Biochemist: The target is the transcriptional regulator MraZ: MFNSRYECKVDAKGRLALPAKIKAAIPESNGSELYLRYGDDGCLALYTEVEFKKLYNQINSLSDRDPVLRKIKRSFFDGLVTVELDNAGRFLIPKNFMAFASIEKDAYVIGLGSYVEIWSPEKYENNVVSDQAELSELMDKYLS

The starting 64-residue minibinder is: ESIPEFFLRNQVEQYRTAYEQLDPNDPDDRELLRRTMRSFVRTFARFFGRKNAEKLKKALQAAQ

Co-folded model of the target and the binder:
């Protein structure tokens, strides 16, 4: 289970070191491969193999015969790359992914249970509910 | 263009980008590039089969 927010740096080559607790939460059976994609709201989403396969199966079930569904498939695969962790827990973020997420030197790494998000700090601050009373009301409304 | 052909072309471009971002004279970066190629091929085989993954492997080797 991935949780918490971590403030991270991206080096000059575009490498980001996963926080130790995020890395430790990756199942040993996964190995060193993770899946990085263009995420919702202009972030990057990072998945284990097991979690990514669930999403892939949904995308792959879309018919190749429908032009609209083909557009969806192409867009999904265009914003997808496999990344490899090194011994220090670093991986390379491709330049087009950095540009998509507006990530330069600073990034927030966010654990969201089954997957991880990587954000520019500015975008992240615009995409959270920081008022705890407001959050409590929203949770009551949607979690019934 | 089929979805596997589209993704193959995309993976070749992603590998070229990684090669440009890293330093081939740095042993750690060379090892990362080697593992990245293996990872791309393995992933492609899982999604599009071994025949398509061999096509990708050849294309990635040619891109170095």
């Amino acid at each position: 289970m991935f949780n918490s927010r971590y403030e991270c740096k991206v080096d000059a080559k575009g490498r980001l070191a996963l926080p130790a607790k995020i890395k430790a939460a990756i199942p040993e059976s996964n190995g060193s491969e993770l899946y990085l994609r263009y995420g919702d709201d202009g972030c990057l989403a990072l998945y284990t193999e097991v979690e990514f396969k669930k999403l892939y199966n949904q995308i792959n079930s879309l018919s190749d015969r429908d032009p609209v569904l083909r557009k969806i498939k192409r867009s999904f695969f265009d914003g997808l790359v496999t990344v490899e962790l090194d011994n220090a827990g670093r991986f390379l973020i491709p330049k087009n992914f950095m540009a998509f997420a507006s990530i330069e030197k600073d990034a927030y790494v966010i654990g969201l249970g089954s997957y991880v998000e990587i954000w520019s700090p500015e975008k992240y601050e615009n995409n959270v509910v920081s008022d705890q009373a407001e959050l409590s009301e929203l949770m009551d409304k949607y979690l019934s | 263009e089929s979805i596997p052909e589209f993704f193959l072309r995309n993976q070749v471009e992603q590998y070229r980008t990684a090669y440009e971002q890293l330093d081939p004279n740095d042993p750690d970066d060379r090892e990362l590039l080697r593992r990245t190629m293996r990872s791309f091929v393995r992933t492609f085989a899982r999604f599009f089969g071994r025949k398509n993954a061999e096509k990708l492997k050849k294309a990635l080797q040619a891109a170095q």

Structural biologist: All structures and binding outcomes here are computed predictions, and none has been measured.

Biochemist: In the first step, binder asparagine 10 goes to tyrosine and phenylalanine 40 to leucine. Asn10 hydrogen-bonds to target Asp78, and Phe40 rests on target Val81 and Thr82. What's the predicted outcome?

Structural biologist: A large reduction. No reliable bound arrangement emerges, so the contacts cannot explain it.

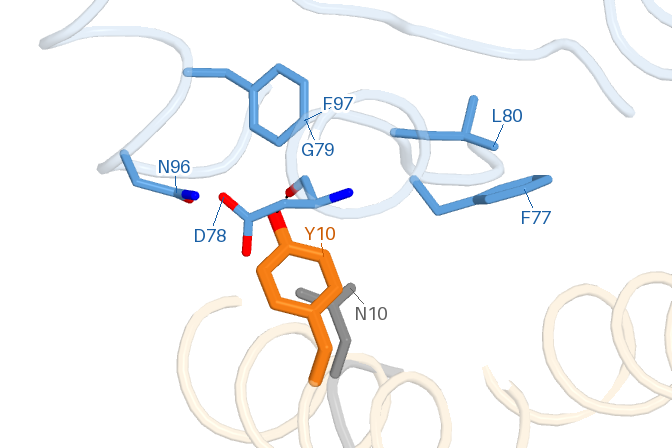
Asparagine 10 to tyrosine near target Asp78, with the old side chain gray, the new orange and target residues blue. These views use one predicted model apiece and draw its polar contacts as dashes; the description keeps to bonds found in a majority of the models.

Biochemist: How does binding shift with leucine 22 to serine and phenylalanine 47 to tyrosine? Leu22, in a loop, touches target Lys13 and Leu92; Phe47 meets target Phe52 and Tyr56.

Structural biologist: Sharply downward, as modelled, with no dependable placement. Both substitutions add polarity at largely hydrophobic contacts, which may be costly.

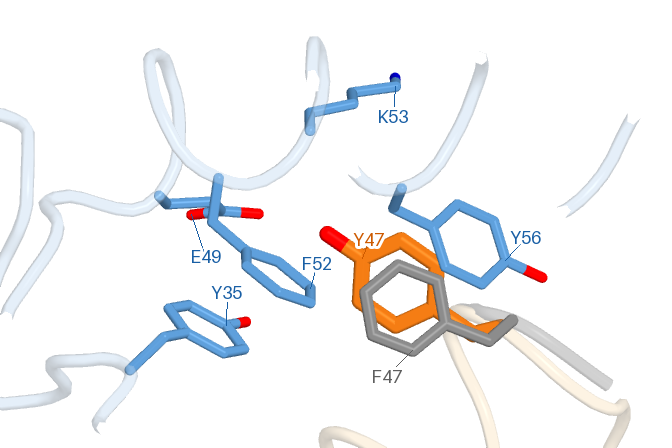
Phenylalanine 47 to tyrosine beside target Phe52 and Tyr56.

Biochemist: Serine 39 hydrogen-bonds to target Glu33. How would serine 39 to alanine, with phenylalanines 40 and 47 both to leucine, change engagement?

Structural biologist: It weakens predicted engagement. Ala39 loses the hydrogen bond, Leu40 only grazes target Val81 and Thr82, and Leu47 keeps Tyr56 but not Phe52. Any of these losses could matter.

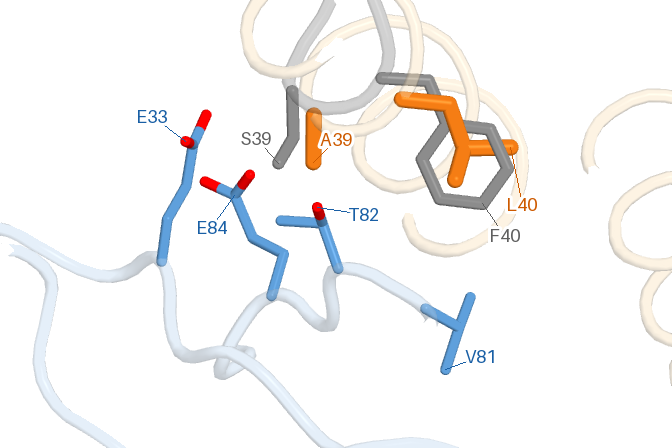
Serine 39 to alanine and phenylalanine 40 to leucine near target Glu33, Val81 and Thr82.

Biochemist: Is asparagine 10 to valine, phenylalanine 47 to leucine and lysine 58 to alanine an upgrade or a downgrade? Lys58, on the third helix, has no lasting target contact.

Structural biologist: A predicted upgrade, and this becomes the parent, the design later steps build on. Val10 lies against target Asp78, Leu47 against Tyr56, and Ala58 stays clear. Binder Ser39 and Thr43 gain contacts with target Thr82, perhaps reflecting better seating, but no single substitution can be credited.

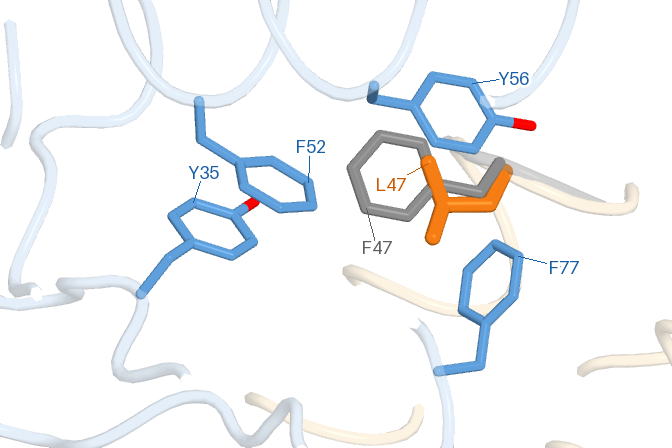
Phenylalanine 47 to leucine near target Phe52 and Tyr56.

Biochemist: Describe the affinity change from threonine 17 to isoleucine and arginine 46 to lysine. Thr17 touches target Pro94; Arg46 bonds to target Tyr35 and Glu49.

Structural biologist: Predicted affinity rises, giving a new parent. Ile17 reaches target Asn96 as well as Pro94, while Lys46 retains the Glu49 salt bridge. Extra packing with the charge preserved may explain it.

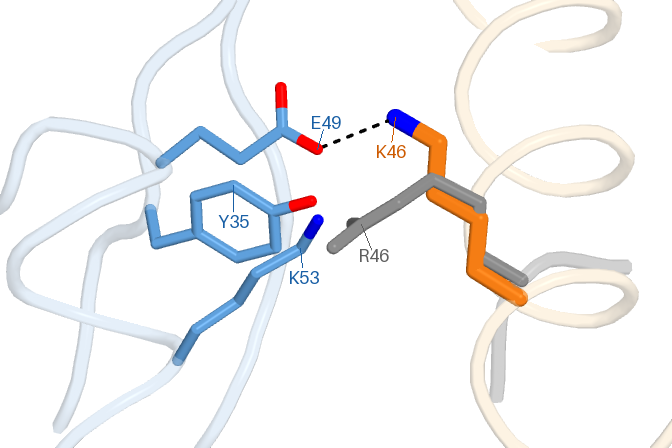
Arginine 46 to lysine near target Tyr35 and Glu49.

Biochemist: What comes of isoleucine 3 to tyrosine and aspartate 29 to glutamate? Ile3 sits against target Lys73 and Phe77; Asp29 pairs with target Lys13.

Structural biologist: A large predicted reduction, without a trustworthy complex. Both side chains grow and might fit poorly, but that is conjecture.

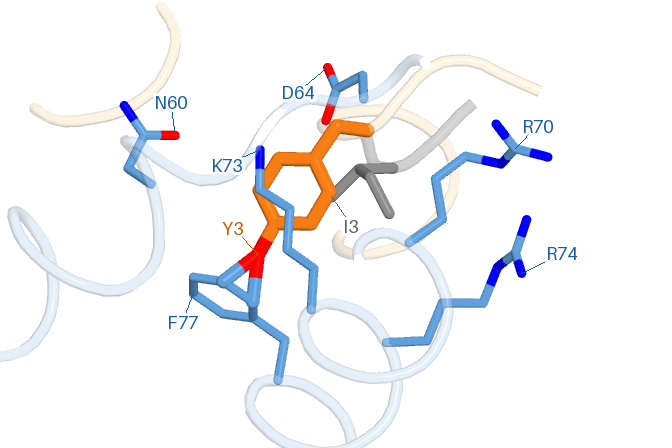
Isoleucine 3 to tyrosine near target Lys73 and Phe77.

Biochemist: Next, glutamine 21 and arginine 35 both go to isoleucine, and leucine 47 to methionine. Gln21 hydrogen-bonds to the target backbone at Lys13, Ile93 and Lys95. Arg35 forms a salt bridge with target Glu84, and Leu47 touches Tyr56. Does binding shift?

Structural biologist: Steeply downward, by prediction. Met47 adds target Phe52, but Ile21 touches only Lys95 and Ile35 merely leans on Glu84. Isoleucine's hydrocarbon side chain can replace neither hydrogen bonds nor charge, a likely cause.

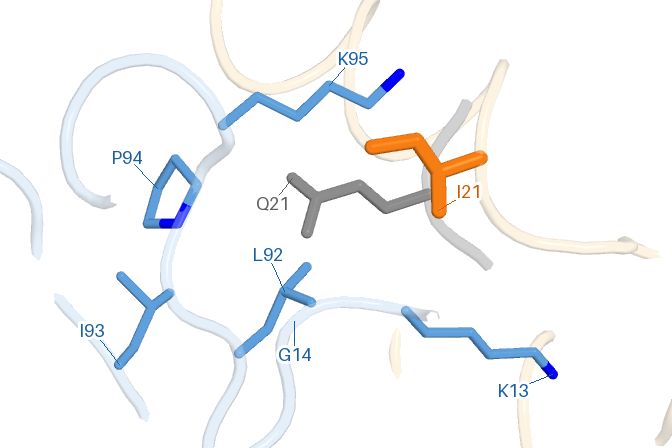
Glutamine 21 to isoleucine among target Lys13, Ile93 and Lys95.

Biochemist: How would phenylalanine 6 to lysine and phenylalanine 7 to isoleucine affect engagement? Phe6 lies on target Arg74 and Asp78, Phe7 on target Phe77 and Leu80.

Structural biologist: Modelled engagement weakens. Lys6 brings a positive charge near target Arg74, probably causing repulsion, and Ile7 loses Leu80.

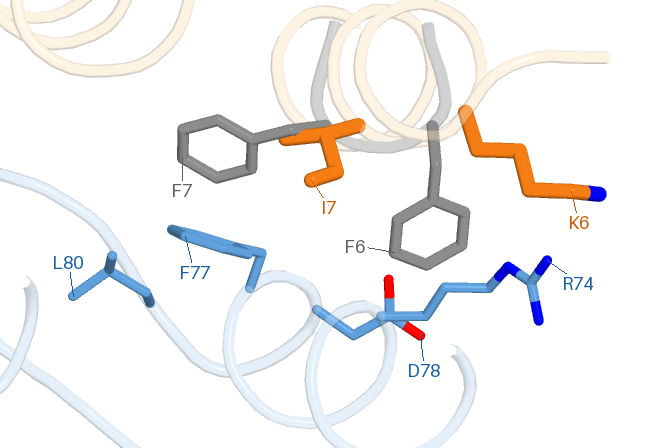
Phenylalanine 6 to lysine and phenylalanine 7 to isoleucine near target Arg74, Phe77 and Leu80.

Biochemist: Alanine 18 to valine with threonine 43 to glycine: upgrade or downgrade? Ala18 skims target Leu92; Thr43 contacts target Tyr35 and Thr82.

Structural biologist: Neither; a predicted sideways move, and the parent stays. Val18 gains target Pro94 while Gly43 makes little contact, so the effects may cancel, or both may be small.

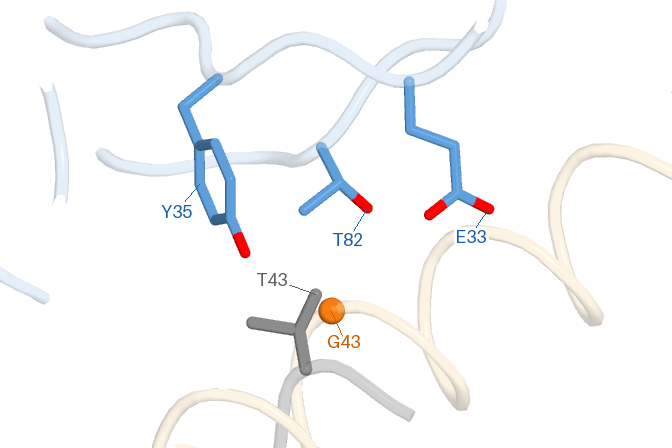
Threonine 43 to glycine near target Tyr35 and Thr82.

Biochemist: What happens to affinity with phenylalanine 7 to isoleucine and leucine 47 to alanine, at the target's Phe77 and Tyr56 patches?

Structural biologist: Predicted affinity holds about steady, and neither is kept. Ile7 retains target Phe77, while Ala47 hardly reaches Tyr56. Both seem tolerated, which casts suspicion on Lys6 in the earlier pair.

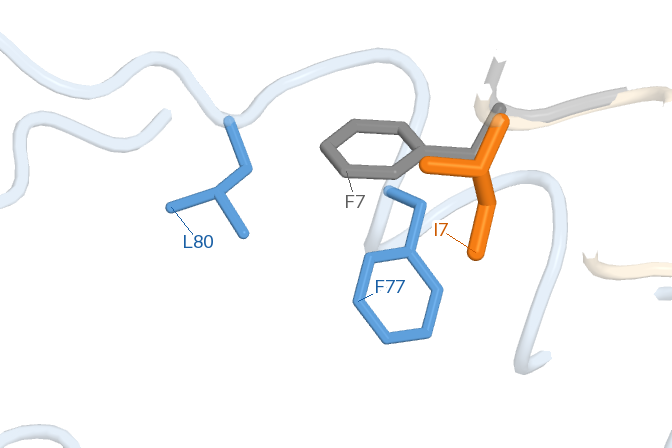
Phenylalanine 7 to isoleucine beside target Phe77 and Leu80.

Biochemist: What's the outcome of glutamine 14 to alanine and leucine 47 to phenylalanine? Gln14 touches target Val81 and hydrogen-bonds to Asn96; Leu47 still meets Tyr56.

Structural biologist: A large computed reduction. Phe47 spreads across target Phe52, Tyr56, Phe77 and Leu80, but Ala14 loses the hydrogen bond and most packing. Gln14 may matter more than the added contacts, or the ring may fit less well.

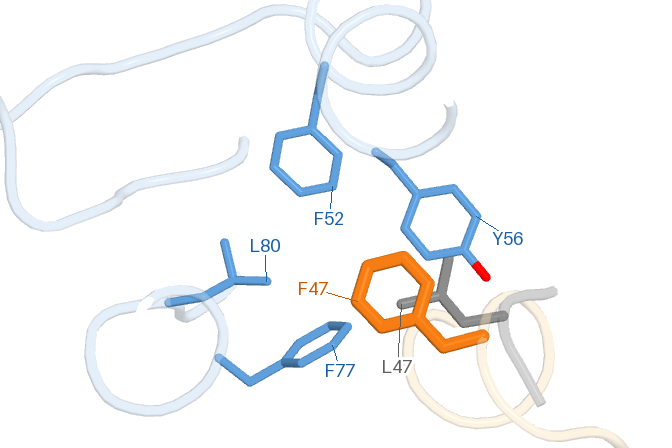
Leucine 47 to phenylalanine among target Phe52, Tyr56, Phe77 and Leu80.

Biochemist: How does binding move with arginine 35 to tryptophan, lysine 46 to aspartate and leucine 47 to valine? The old residues meet target Glu84, Glu49 and Tyr56, respectively.

Structural biologist: Far downward, in the prediction. Trp35 and Val47 still touch their partners, but Asp46 disengages. Two salt bridges vanish, and a negative charge probably suits Glu49's neighborhood poorly.

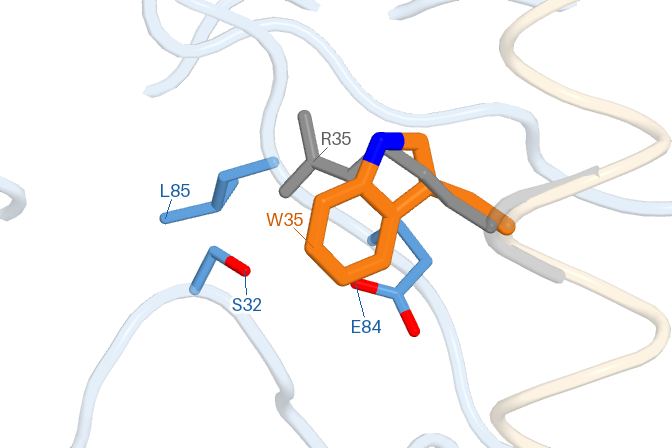
Arginine 35 to tryptophan near target Ser32 and Glu84.

Biochemist: And engagement with phenylalanine 7 to leucine and glutamine 21 to glycine? Phe7 covers target Phe77 and Leu80, and Gln21 holds the target backbone.

Structural biologist: Predicted engagement weakens greatly, leaving no credible arrangement. Since position 7 seems to accept isoleucine, I suspect glycine, which lacks a bonding side chain and can destabilize helices.

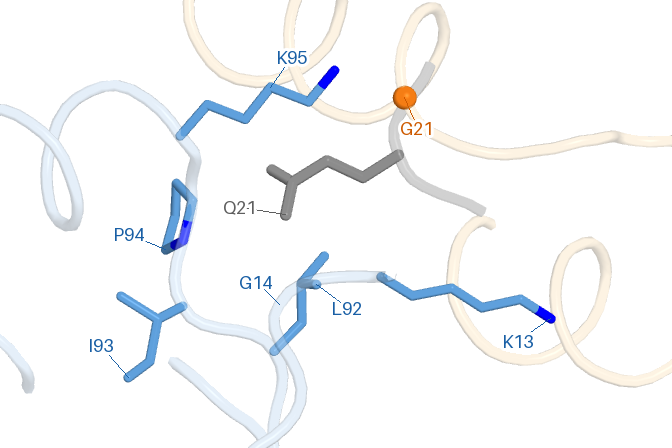
Glutamine 21 to glycine near target Lys13, Ile93 and Lys95.

Biochemist: Is glutamine 21 to valine, leucine 22 to alanine and phenylalanine 40 to leucine an upgrade or a downgrade? Besides Gln21's backbone bonds, Leu22 touches target Leu92 and Phe40 touches Val81.

Structural biologist: A large predicted downgrade, with no reliable placement. All three positions feature in earlier losses, so the blame cannot be divided.

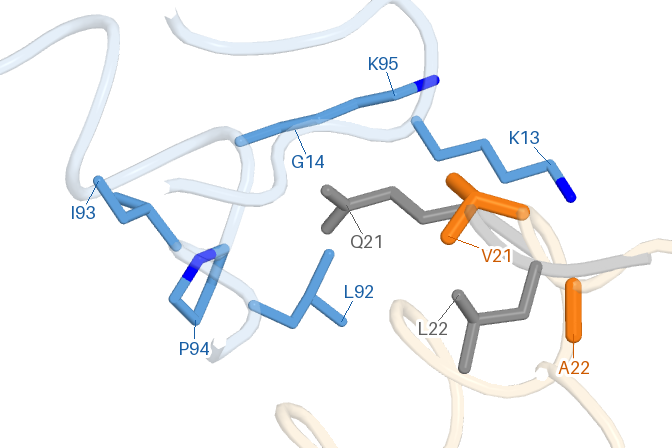
Glutamine 21 to valine and leucine 22 to alanine near target Lys13 and Leu92.

Biochemist: Describe the affinity change from alanine 18 to valine and serine 39 to valine. Ala18 brushes target Leu92; Ser39 now hydrogen-bonds to target Glu33, Thr82 and Glu84.

Structural biologist: Predicted affinity rises, and this becomes the parent. Val18 nestles against target Leu92 and Pro94, while Val39 packs against serine's three former partners. Fuller packing apparently outweighs the lost hydrogen bonds, though neither valine is tested alone.

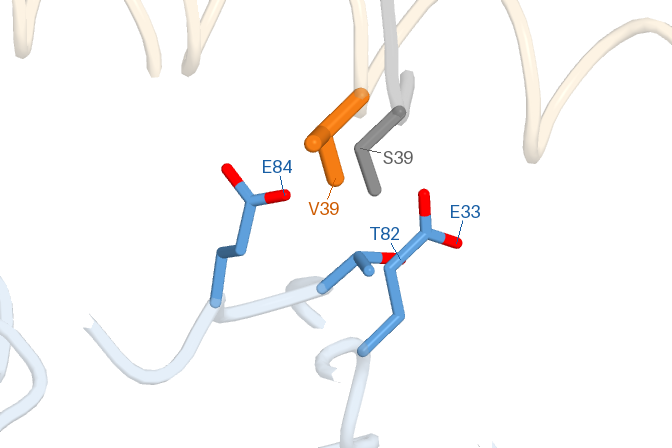
Serine 39 to valine among target Glu33, Thr82 and Glu84.

Biochemist: What results from tyrosine 15 to alanine and threonine 43 to glycine? Tyr15 has no persistent target contact; Thr43 hydrogen-bonds to target Thr82.

Structural biologist: No meaningful predicted shift, so the parent stands. Ala15 stays clear and Gly43 loses the bond, which seems dispensable.

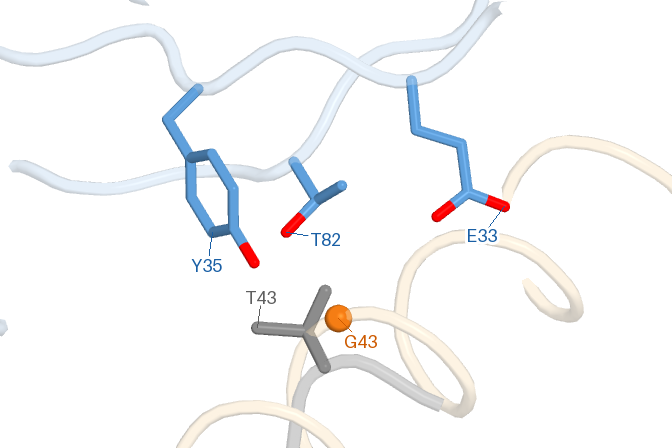
Threonine 43 to glycine near target Glu33, Tyr35 and Thr82.

Biochemist: Which design is best overall?

Structural biologist: The current parent, carrying Val10, Ile17, Val18, Val39, Lys46, Leu47 and Ala58. Its interface is confidently modelled, and it is predicted to bind far better than the start: ESIPEFFLRVQVEQYRIVYEQLDPNDPDDRELLRRTMRVFVRTFAKLFGRKNAEKLKAALQAAQ

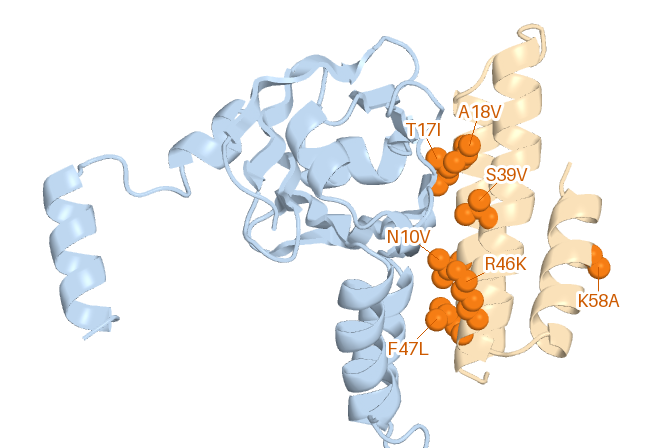
The final complex, with the target pale blue, the binder pale orange and side chains differing from the start as orange spheres.

Biochemist: What does this target want from a binder?

Structural biologist: The predictions favor glutamines at binder positions 21 and 14, bonding to the target's backbone and Asn96. They favor positive charges at 35 and 46 facing target Glu84 and Glu49, and retain Asp29 beside target Lys13.

Around those, they favor hydrophobic packing: binder Ile3, Phe6 and Phe7 near target Arg74 and Phe77, Leu22 on Leu92, and Phe40 on Val81. Branched aliphatic side chains suit binder positions 10, 17, 18 and 39, while 43 and 47 appear to tolerate small ones.

They discourage replacing Gln21, shrinking Gln14, Leu22 or Phe40, removing those salt bridges, or placing positive charge beside target Arg74. Every substitution comes with others, so each preference remains an inference.